# Designing a minibinder for a Dyella oxidoreductase

The target is a molybdopterin-dependent oxidoreductase from Dyella, or possibly one domain of it. Its binding site combines helix, strand and loop, with acidic side chains beside small and nonpolar ones.

Target sequence: MPIARLRHTVYLFVLTASLFGASLHAQEAVAVSDKTISVVVDGKTTTLDHAAFAGMPHVTVTAAAHNDPPSHWQGVALQDVIGHTTLPTGEALRGRALARFVRVTASDGYQVIFSAAELDPAFGDLRVIVADSKDGQPLGKDGPYRLIVPNDKRPARWERNVRSIELVDASTRPAK

Starting 63-residue minibinder: SSSEQAAADDAEYLALMRKYTEGFLNYVRKNGGPADSATAMFLMLIREVVEAHERRKREREQQ

Folding the sequences together gives this model.
Amino acid sequence: MPIARLRHTVYLFVLTASLFGASLHAQEAVAVSDKTISVVVDGKTTTLDHAAFAGMPHVTVTAAAHNDPPSHWQGVALQDVIGHTTLPTGEALRGRALARFVRVTASDGYQVIFSAAELDPAFGDLRVIVADSKDGQPLGKDGPYRLIVPNDKRPARWERNVRSIELVDASTRPAK
Amino acid sequence: SSSEQAAADDAEYLALMRKYTEGFLNYVRKNGGPADSATAMFLMLIREVVEAHERRKREREQQ
């Protein structure tokens, strides 16, 4: 009766799987603990940690940069990260609100912008997501977060290593 | 028109409520439960959606 051999085989398999799983889990945990985004609106900063971002609605977009094959990117729409109630939309997007834009800053200081109208479905309807995975995998050196802008013809706004997202009012003030 | 704007506002409200609720439920299912910061953010988003909807209703009724 090979019960003793089966138990040793199961222990070795479980021990090996546990060591492999622990190593993989520790690497993911380290990457997760470093994932924050600062969202700045009206001078107030909200820090989105990993769990807060993960709890937001994720969508998948299929897109390719340059001549690469398309990938399936998972992430949160930029409008949802900023907050639909914070970005004026539809009938509220008029007057001074049209002079607002979203500025996204990377860890190395690289910056891109999107106007409020550019993002609004009734105007430009530009799809922008803050991606946290590519084909079900973390983004590696491009992460933890990256912008994906499928409809831009050049990927210059596919900003890597996103660290802050700010709603900026570019309307001019009266003379100083 | 005021009637068309009310219907559009209601549709947006329901769409946002559905999106945020399903997004949070998907997260909870994948993670076996929510972390405190994810729950707090979800509740803040839902509150803001409700308050914005009530504000838009008040603005329409003042016309």

Initially, binder helix 1 reaches target Ala54, Gly55, Pro57, Asp80, His84 and Glu91, while helix 2 meets target Leu48, Asp49, Ala51, Ala52 and Thr85. All structures and outcomes here come from computation, and none has been checked by experiment.

Each variant is built on and compared with the incumbent, the best design so far. Substitutions are always in the binder.

## 1. Positions 35 and 37

What follows from p.Ala35Leu in the loop and p.Ser37Thr in helix 2?

Prediction: Predicted affinity falls sharply. Ala35 grazes target Ala51, and Ser37 hydrogen-bonds to target Asp49; the variant has no reliable placement. Threonine keeps a hydroxyl, but both substitutions add bulk, and either might crowd this patch.

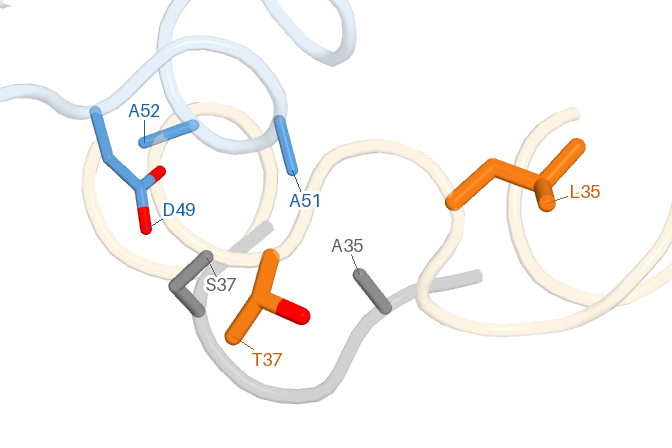
p.Ala35Leu and p.Ser37Thr, overlaid on the incumbent's pose near target Asp49 and Ala51, with old side chains gray, new ones orange and target residues blue. These views use one predicted model apiece and draw its polar contacts as dashes; a bond that most other predictions lack is treated as absent in the text.

## 2. Positions 20 and 52

How does the binder take p.Tyr20Leu in helix 1 with p.Ala52Pro in helix 2?

Prediction: The pair is predicted to impair binding severely. Tyr20 rests against target Pro57 and Asp80, hydrogen-bonding to the latter, and binder Ala52 meets target Thr85. Leucine cannot make that bond and proline disrupts helices, so either could explain why no dependable complex emerges.

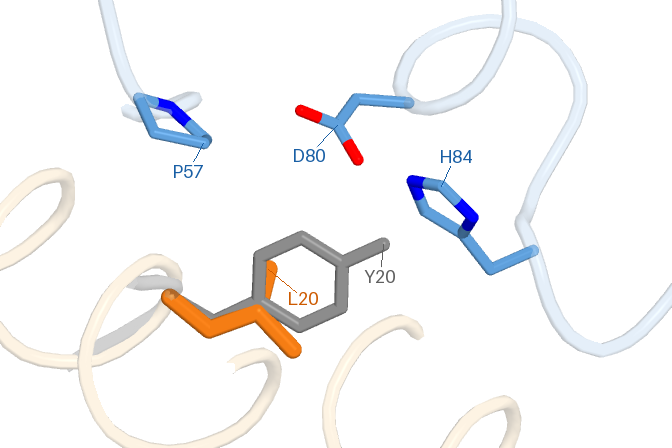
p.Tyr20Leu, overlaid on the incumbent's pose beside target Pro57, Asp80 and His84.

## 3. Positions 37 and 38

What happens when p.Ser37Thr accompanies p.Ala38Glu in helix 2?

Prediction: Predicted affinity decreases steeply, and the binding mode becomes uncertain. Ala38 sits against target Ala51, so glutamate would bring bulk and negative charge near target Asp49. Threonine is also suspect, having appeared in variant 1, but is never tested alone.

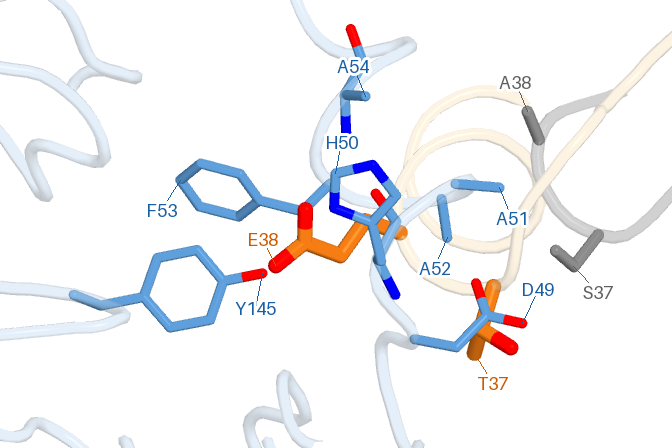
p.Ser37Thr and p.Ala38Glu, overlaid on the incumbent's pose near target Asp49, Ala51 and Ala52.

## 4. Position 45

What does p.Leu45Gln do in helix 2?

Prediction: It is predicted to improve binding. Leu45 has no lasting target contact, whereas glutamine hydrogen-bonds to the backbone of target Asp80. Its amide probably helps by satisfying a polar group that leucine cannot. This variant becomes the incumbent.

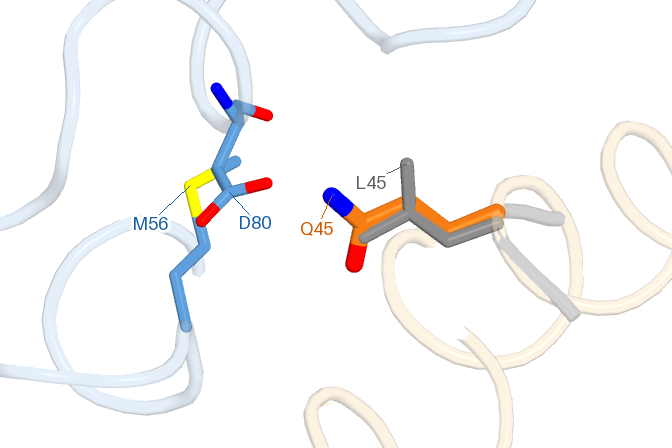
p.Leu45Gln beside target Met56 and Asp80.

## 5. Position 19

How does p.Lys19Asn in helix 1 fare?

Prediction: A large fall in predicted affinity follows. Lys19 lies against target Pro57 and Asp80 and forms a salt bridge with the aspartate. Asparagine is shorter and neutral, and losing reach or charge could explain the unresolved pose.

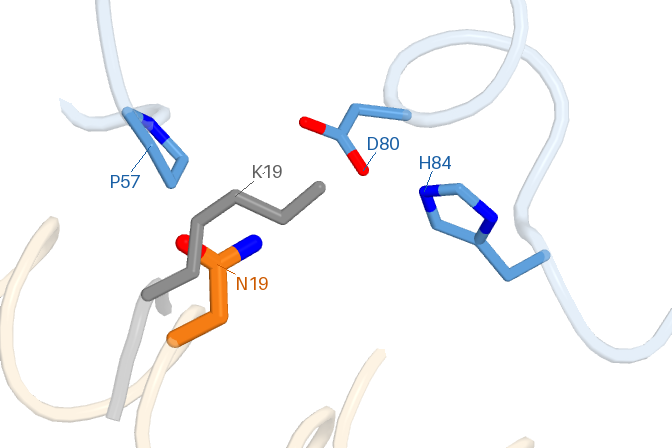
p.Lys19Asn near target Pro57, Asp80 and His84.

## 6. Position 19

And what of the longer amide, p.Lys19Gln?

Prediction: This too is predicted to impair binding greatly, leaving no trustworthy pose. Glutamine restores some length but cannot form the salt bridge to target Asp80. Together, the two amides suggest that positive charge matters here.

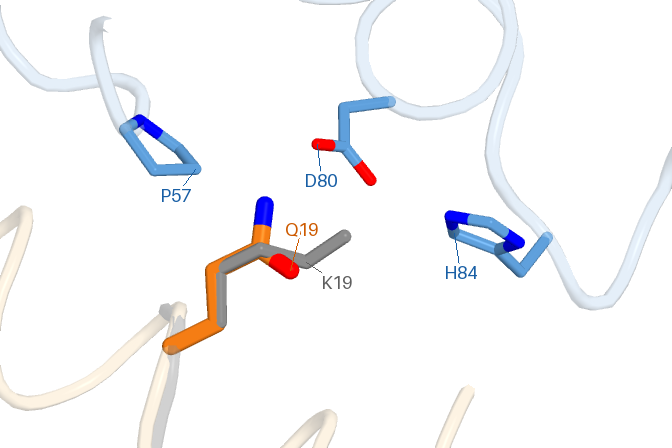
p.Lys19Gln, overlaid on the incumbent's pose near target Pro57, Asp80 and His84.

## 7. Positions 37 and 45

What comes of p.Ser37Gln with the reversion p.Gln45Leu?

Prediction: Predicted affinity drops far below the incumbent's. The substitutions replace the hydrogen-bond partners of target Asp49 and the target Asp80 backbone, and the binder finds no clear placement. Since the starting design docks with Leu45, the longer side chain at 37 is the likelier cause.

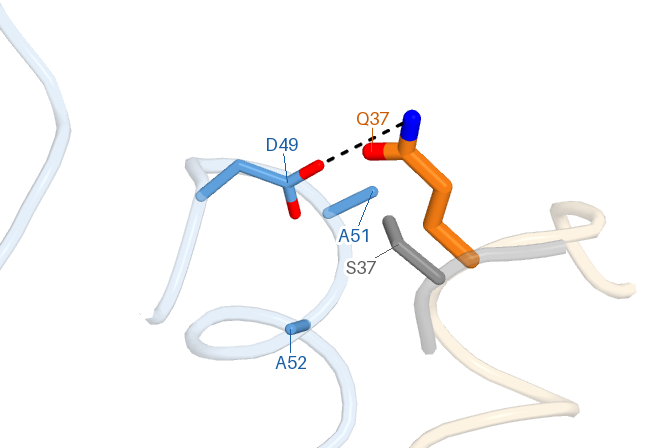
p.Ser37Gln near target Asp49, Ala51 and Ala52.

## 8. Position 12

What is the effect of a charge reversal in helix 1, p.Glu12Lys?

Prediction: Predicted affinity decreases greatly. Glu12 only brushes target Thr89, yet with lysine the complex cannot be modelled reliably. So faint a contact does not explain the result.

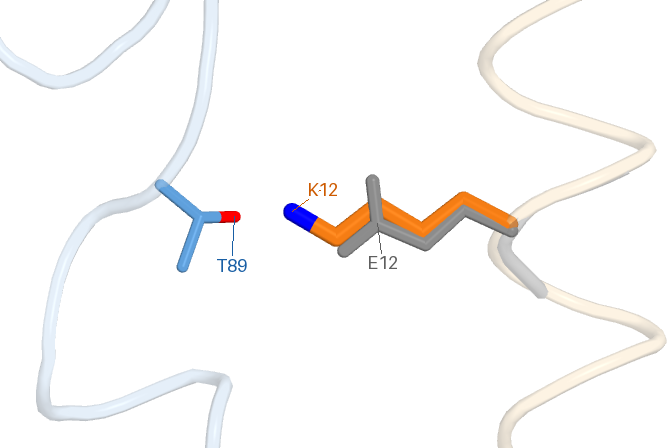
p.Glu12Lys, overlaid on the incumbent's pose beside target Thr89.

## 9. Position 20

How does the design respond to p.Tyr20Arg?

Prediction: The substitution is predicted to impair binding heavily. Arginine could in principle pair with target Asp80, but no convincing pose results. Tyrosine offers both a ring against target Pro57 and a hydroxyl for Asp80, a combination that arginine and leucine lack and that the site seems to prefer.

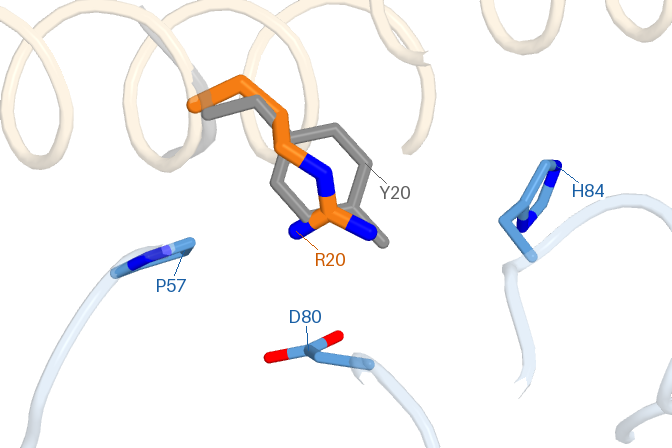
p.Tyr20Arg near target Pro57, Asp80 and His84.

## 10. Positions 23 and 24

What do p.Gly23Ala and p.Phe24Tyr bring to helix 1?

Prediction: Predicted affinity rises. Gly23 skims target Gly55 and Pro57, whereas alanine nestles against target Met56 and Pro57. Position 24 only grazes target Gly55 either way, and binder Glu48 regains its starting hydrogen bond to target Thr85. Alanine plausibly fills a gap and steadies the helix, though neither substitution is isolated. Both enter the incumbent.

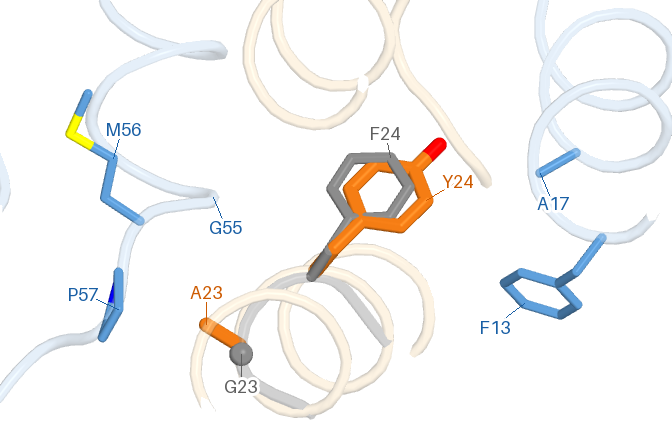
p.Gly23Ala and p.Phe24Tyr near target Gly55, Met56 and Pro57, with the old binder overlaid on the new pose.

## 11. Positions 19 and 50

Where do p.Lys19Tyr in helix 1 and p.Val50Leu in helix 2 lead?

Prediction: Predicted affinity falls a long way, with no settled binding mode. Val50 has no regular target contact, while replacing Lys19 again removes the salt bridge to target Asp80. That fits both amide variants, although Leu50 may contribute.

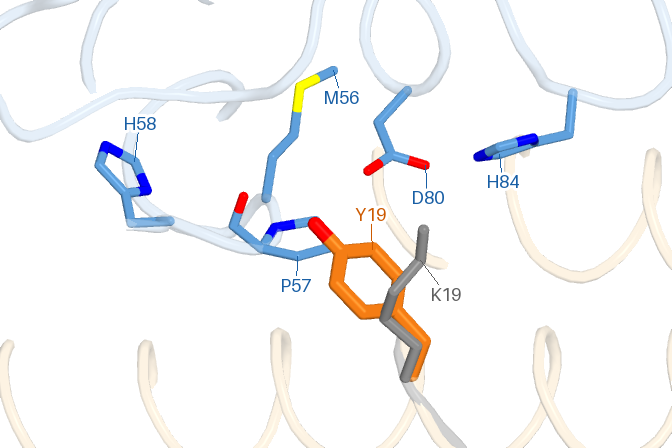
p.Lys19Tyr, overlaid on the incumbent's pose near target Pro57, Asp80 and His84.

## 12. Position 37

What happens with p.Ser37Ala alone?

Prediction: It is predicted to impair binding drastically. Alanine removes the hydroxyl that bonds to target Asp49 without adding bulk, and the pose becomes unreliable. The hydrogen bond therefore appears important; the threonine and glutamine variants hint that its geometry matters too.

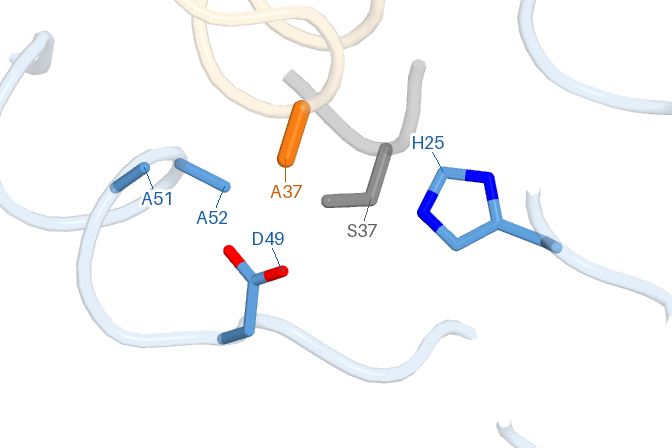
p.Ser37Ala near target Asp49, Ala51 and Ala52.

## 13. Position 41

What does p.Met41Ala change in helix 2?

Prediction: Predicted affinity decreases. Met41 spans target Leu48, Ala52 and Met56, while alanine keeps only Ala52. The binder shifts, and its Glu48 gains a hydrogen bond to the target Thr86 backbone, apparently too little to offset the lost hydrophobic contact.

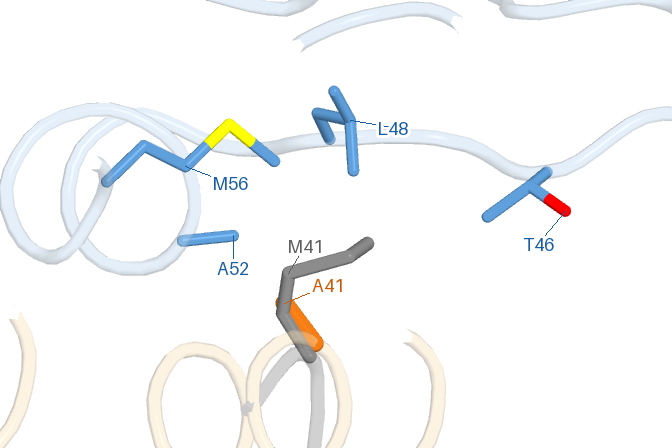
p.Met41Ala near target Leu48, Ala52 and Met56.

## 14. Positions 24 and 38

How does the reversion p.Tyr24Phe fare alongside p.Ala38Gly?

Prediction: Together they are predicted to impair binding strongly, and no credible pose remains. Tyr24 just reaches target Gly55, and earlier designs dock with phenylalanine there. Suspicion thus leans toward glycine, which removes the methyl group against target Ala51 and may loosen helix 2.

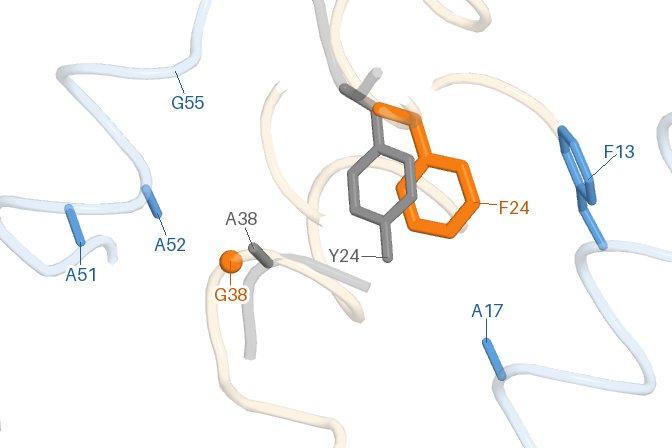
p.Tyr24Phe and p.Ala38Gly near target Ala51, Ala52 and Gly55.

## 15. Position 48

What results from p.Glu48Gly in helix 2?

Prediction: Predicted affinity increases. Glu48 leans on target Thr85 and hydrogen-bonds to it, whereas glycine hardly makes contact. The contacts do not explain the gain, though shedding a negative charge near an acidic site might help. This variant is the new incumbent.

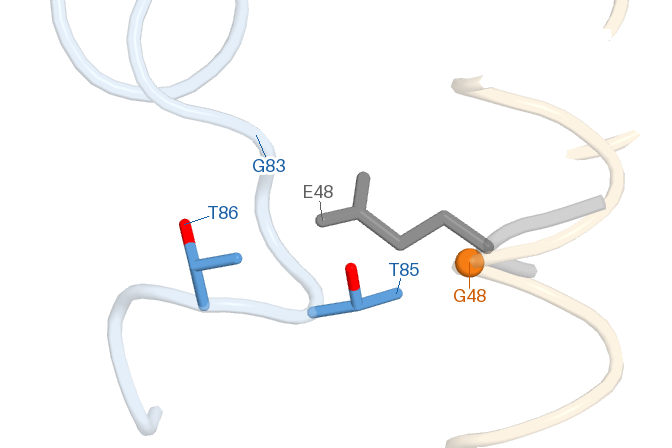
p.Glu48Gly beside target Gly83, Thr85 and Thr86.

## 16. Positions 35 and 53

What follows from p.Ala35Ser in the loop and p.His53Tyr in helix 2?

Prediction: The pair is predicted to improve binding. Position 35 still only grazes target Ala51, neither residue at 53 makes lasting target contact, and binder Ala38 loses its packing against target Ala51. Nothing here accounts for the gain or credits either substitution. Both are carried forward.

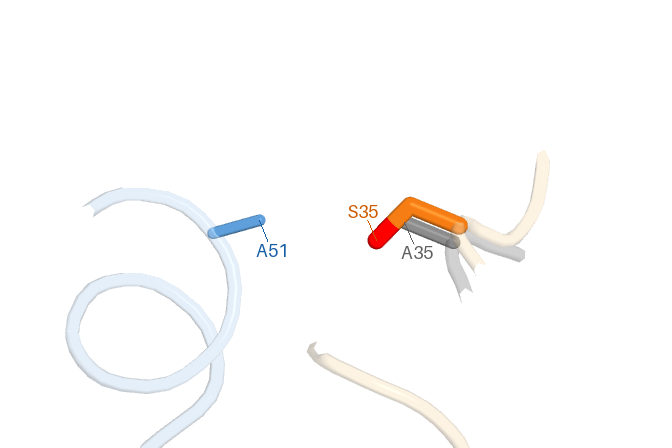
p.Ala35Ser beside target Ala51.

## 17. Positions 5 and 27

What do p.Gln5Asn and p.Tyr27Ser do in helix 1?

Prediction: Predicted affinity falls markedly. Position 5 stays in faint contact with target Glu91. Tyr27 covers target Ala51, Ala54 and Gly55, while serine merely skims the last two. The pose moves, bringing binder Tyr20 against target His84. Losing the ring over these small residues is the likelier cause, though it is not isolated.

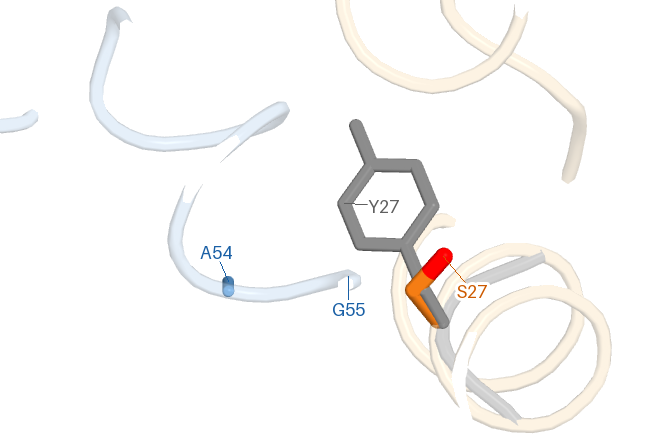
p.Tyr27Ser near target Ala54 and Gly55, with the old binder overlaid on the new pose.

## 18. Position 41

How does the interface respond to p.Met41Tyr?

Prediction: Predicted affinity decreases. Tyrosine keeps target Leu48 and Met56, trades Ala52 for Val39 and Thr46, and hydrogen-bonds to the Val81 backbone.

The binder shifts: its Lys19 presses against target Asp80, and its Asn26 bonds to the target Gly55 backbone. Binder Tyr20 loses its packing against target Pro57 and Asp80, and exchanges its original hydrogen bond for one to the Asp80 backbone. The rigid ring seems to win local contacts at the expense of the wider fit.

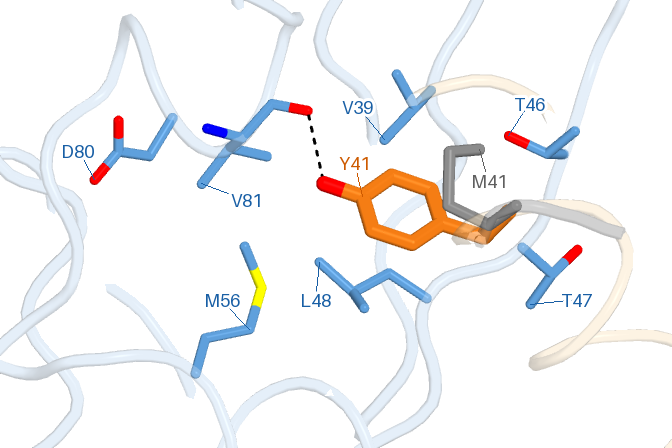
p.Met41Tyr near target Val39, Thr46, Leu48, Met56 and Val81, with the old binder overlaid on the new pose.

## The resulting design

Variant 16 is the best overall, carrying p.Gly23Ala, p.Phe24Tyr, p.Ala35Ser, p.Leu45Gln, p.Glu48Gly and p.His53Tyr. Its predicted affinity is far above the starting design's, and its interface is modelled with confidence.

Final sequence: SSSEQAAADDAEYLALMRKYTEAYLNYVRKNGGPSDSATAMFLMQIRGVVEAYERRKREREQQ

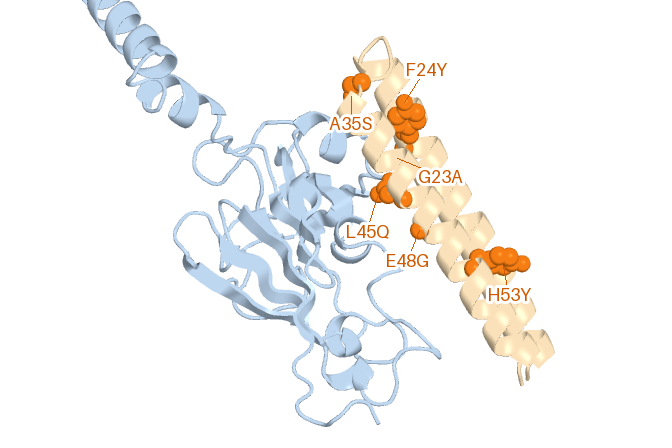
The final complex, with the target pale blue, the binder pale orange and side chains that differ from the start as orange spheres.

## What this target wants

The predictions favor specific partners for two target aspartates. Asp80 pairs with a positive lysine at binder position 19 and a tyrosine at 20, both also lying against target Pro57. Asp49 pairs with a small hydroxyl, serine, at 37.

Around these, the favored packing comes from flexible, hydrophobic Met41 against target Leu48, Ala52 and Met56, the Tyr27 ring over target Ala51, Ala54 and Gly55, and small Ala23 against target Met56 and Pro57. Binder Leu16, Met44 and Ala52 complete the interface at target His84, Thr46 and Thr85, respectively. Glutamine at 45 and glycine at 48 are also favored, although neither is among the final design's main contacts.

The predictions argue against neutralizing Lys19, replacing Tyr20 or Ser37, swapping Met41 for alanine or tyrosine, and reversing the charge at 12. On weaker evidence from paired substitutions, they also discourage shrinking Tyr27, changing Ala38 and putting proline in helix 2.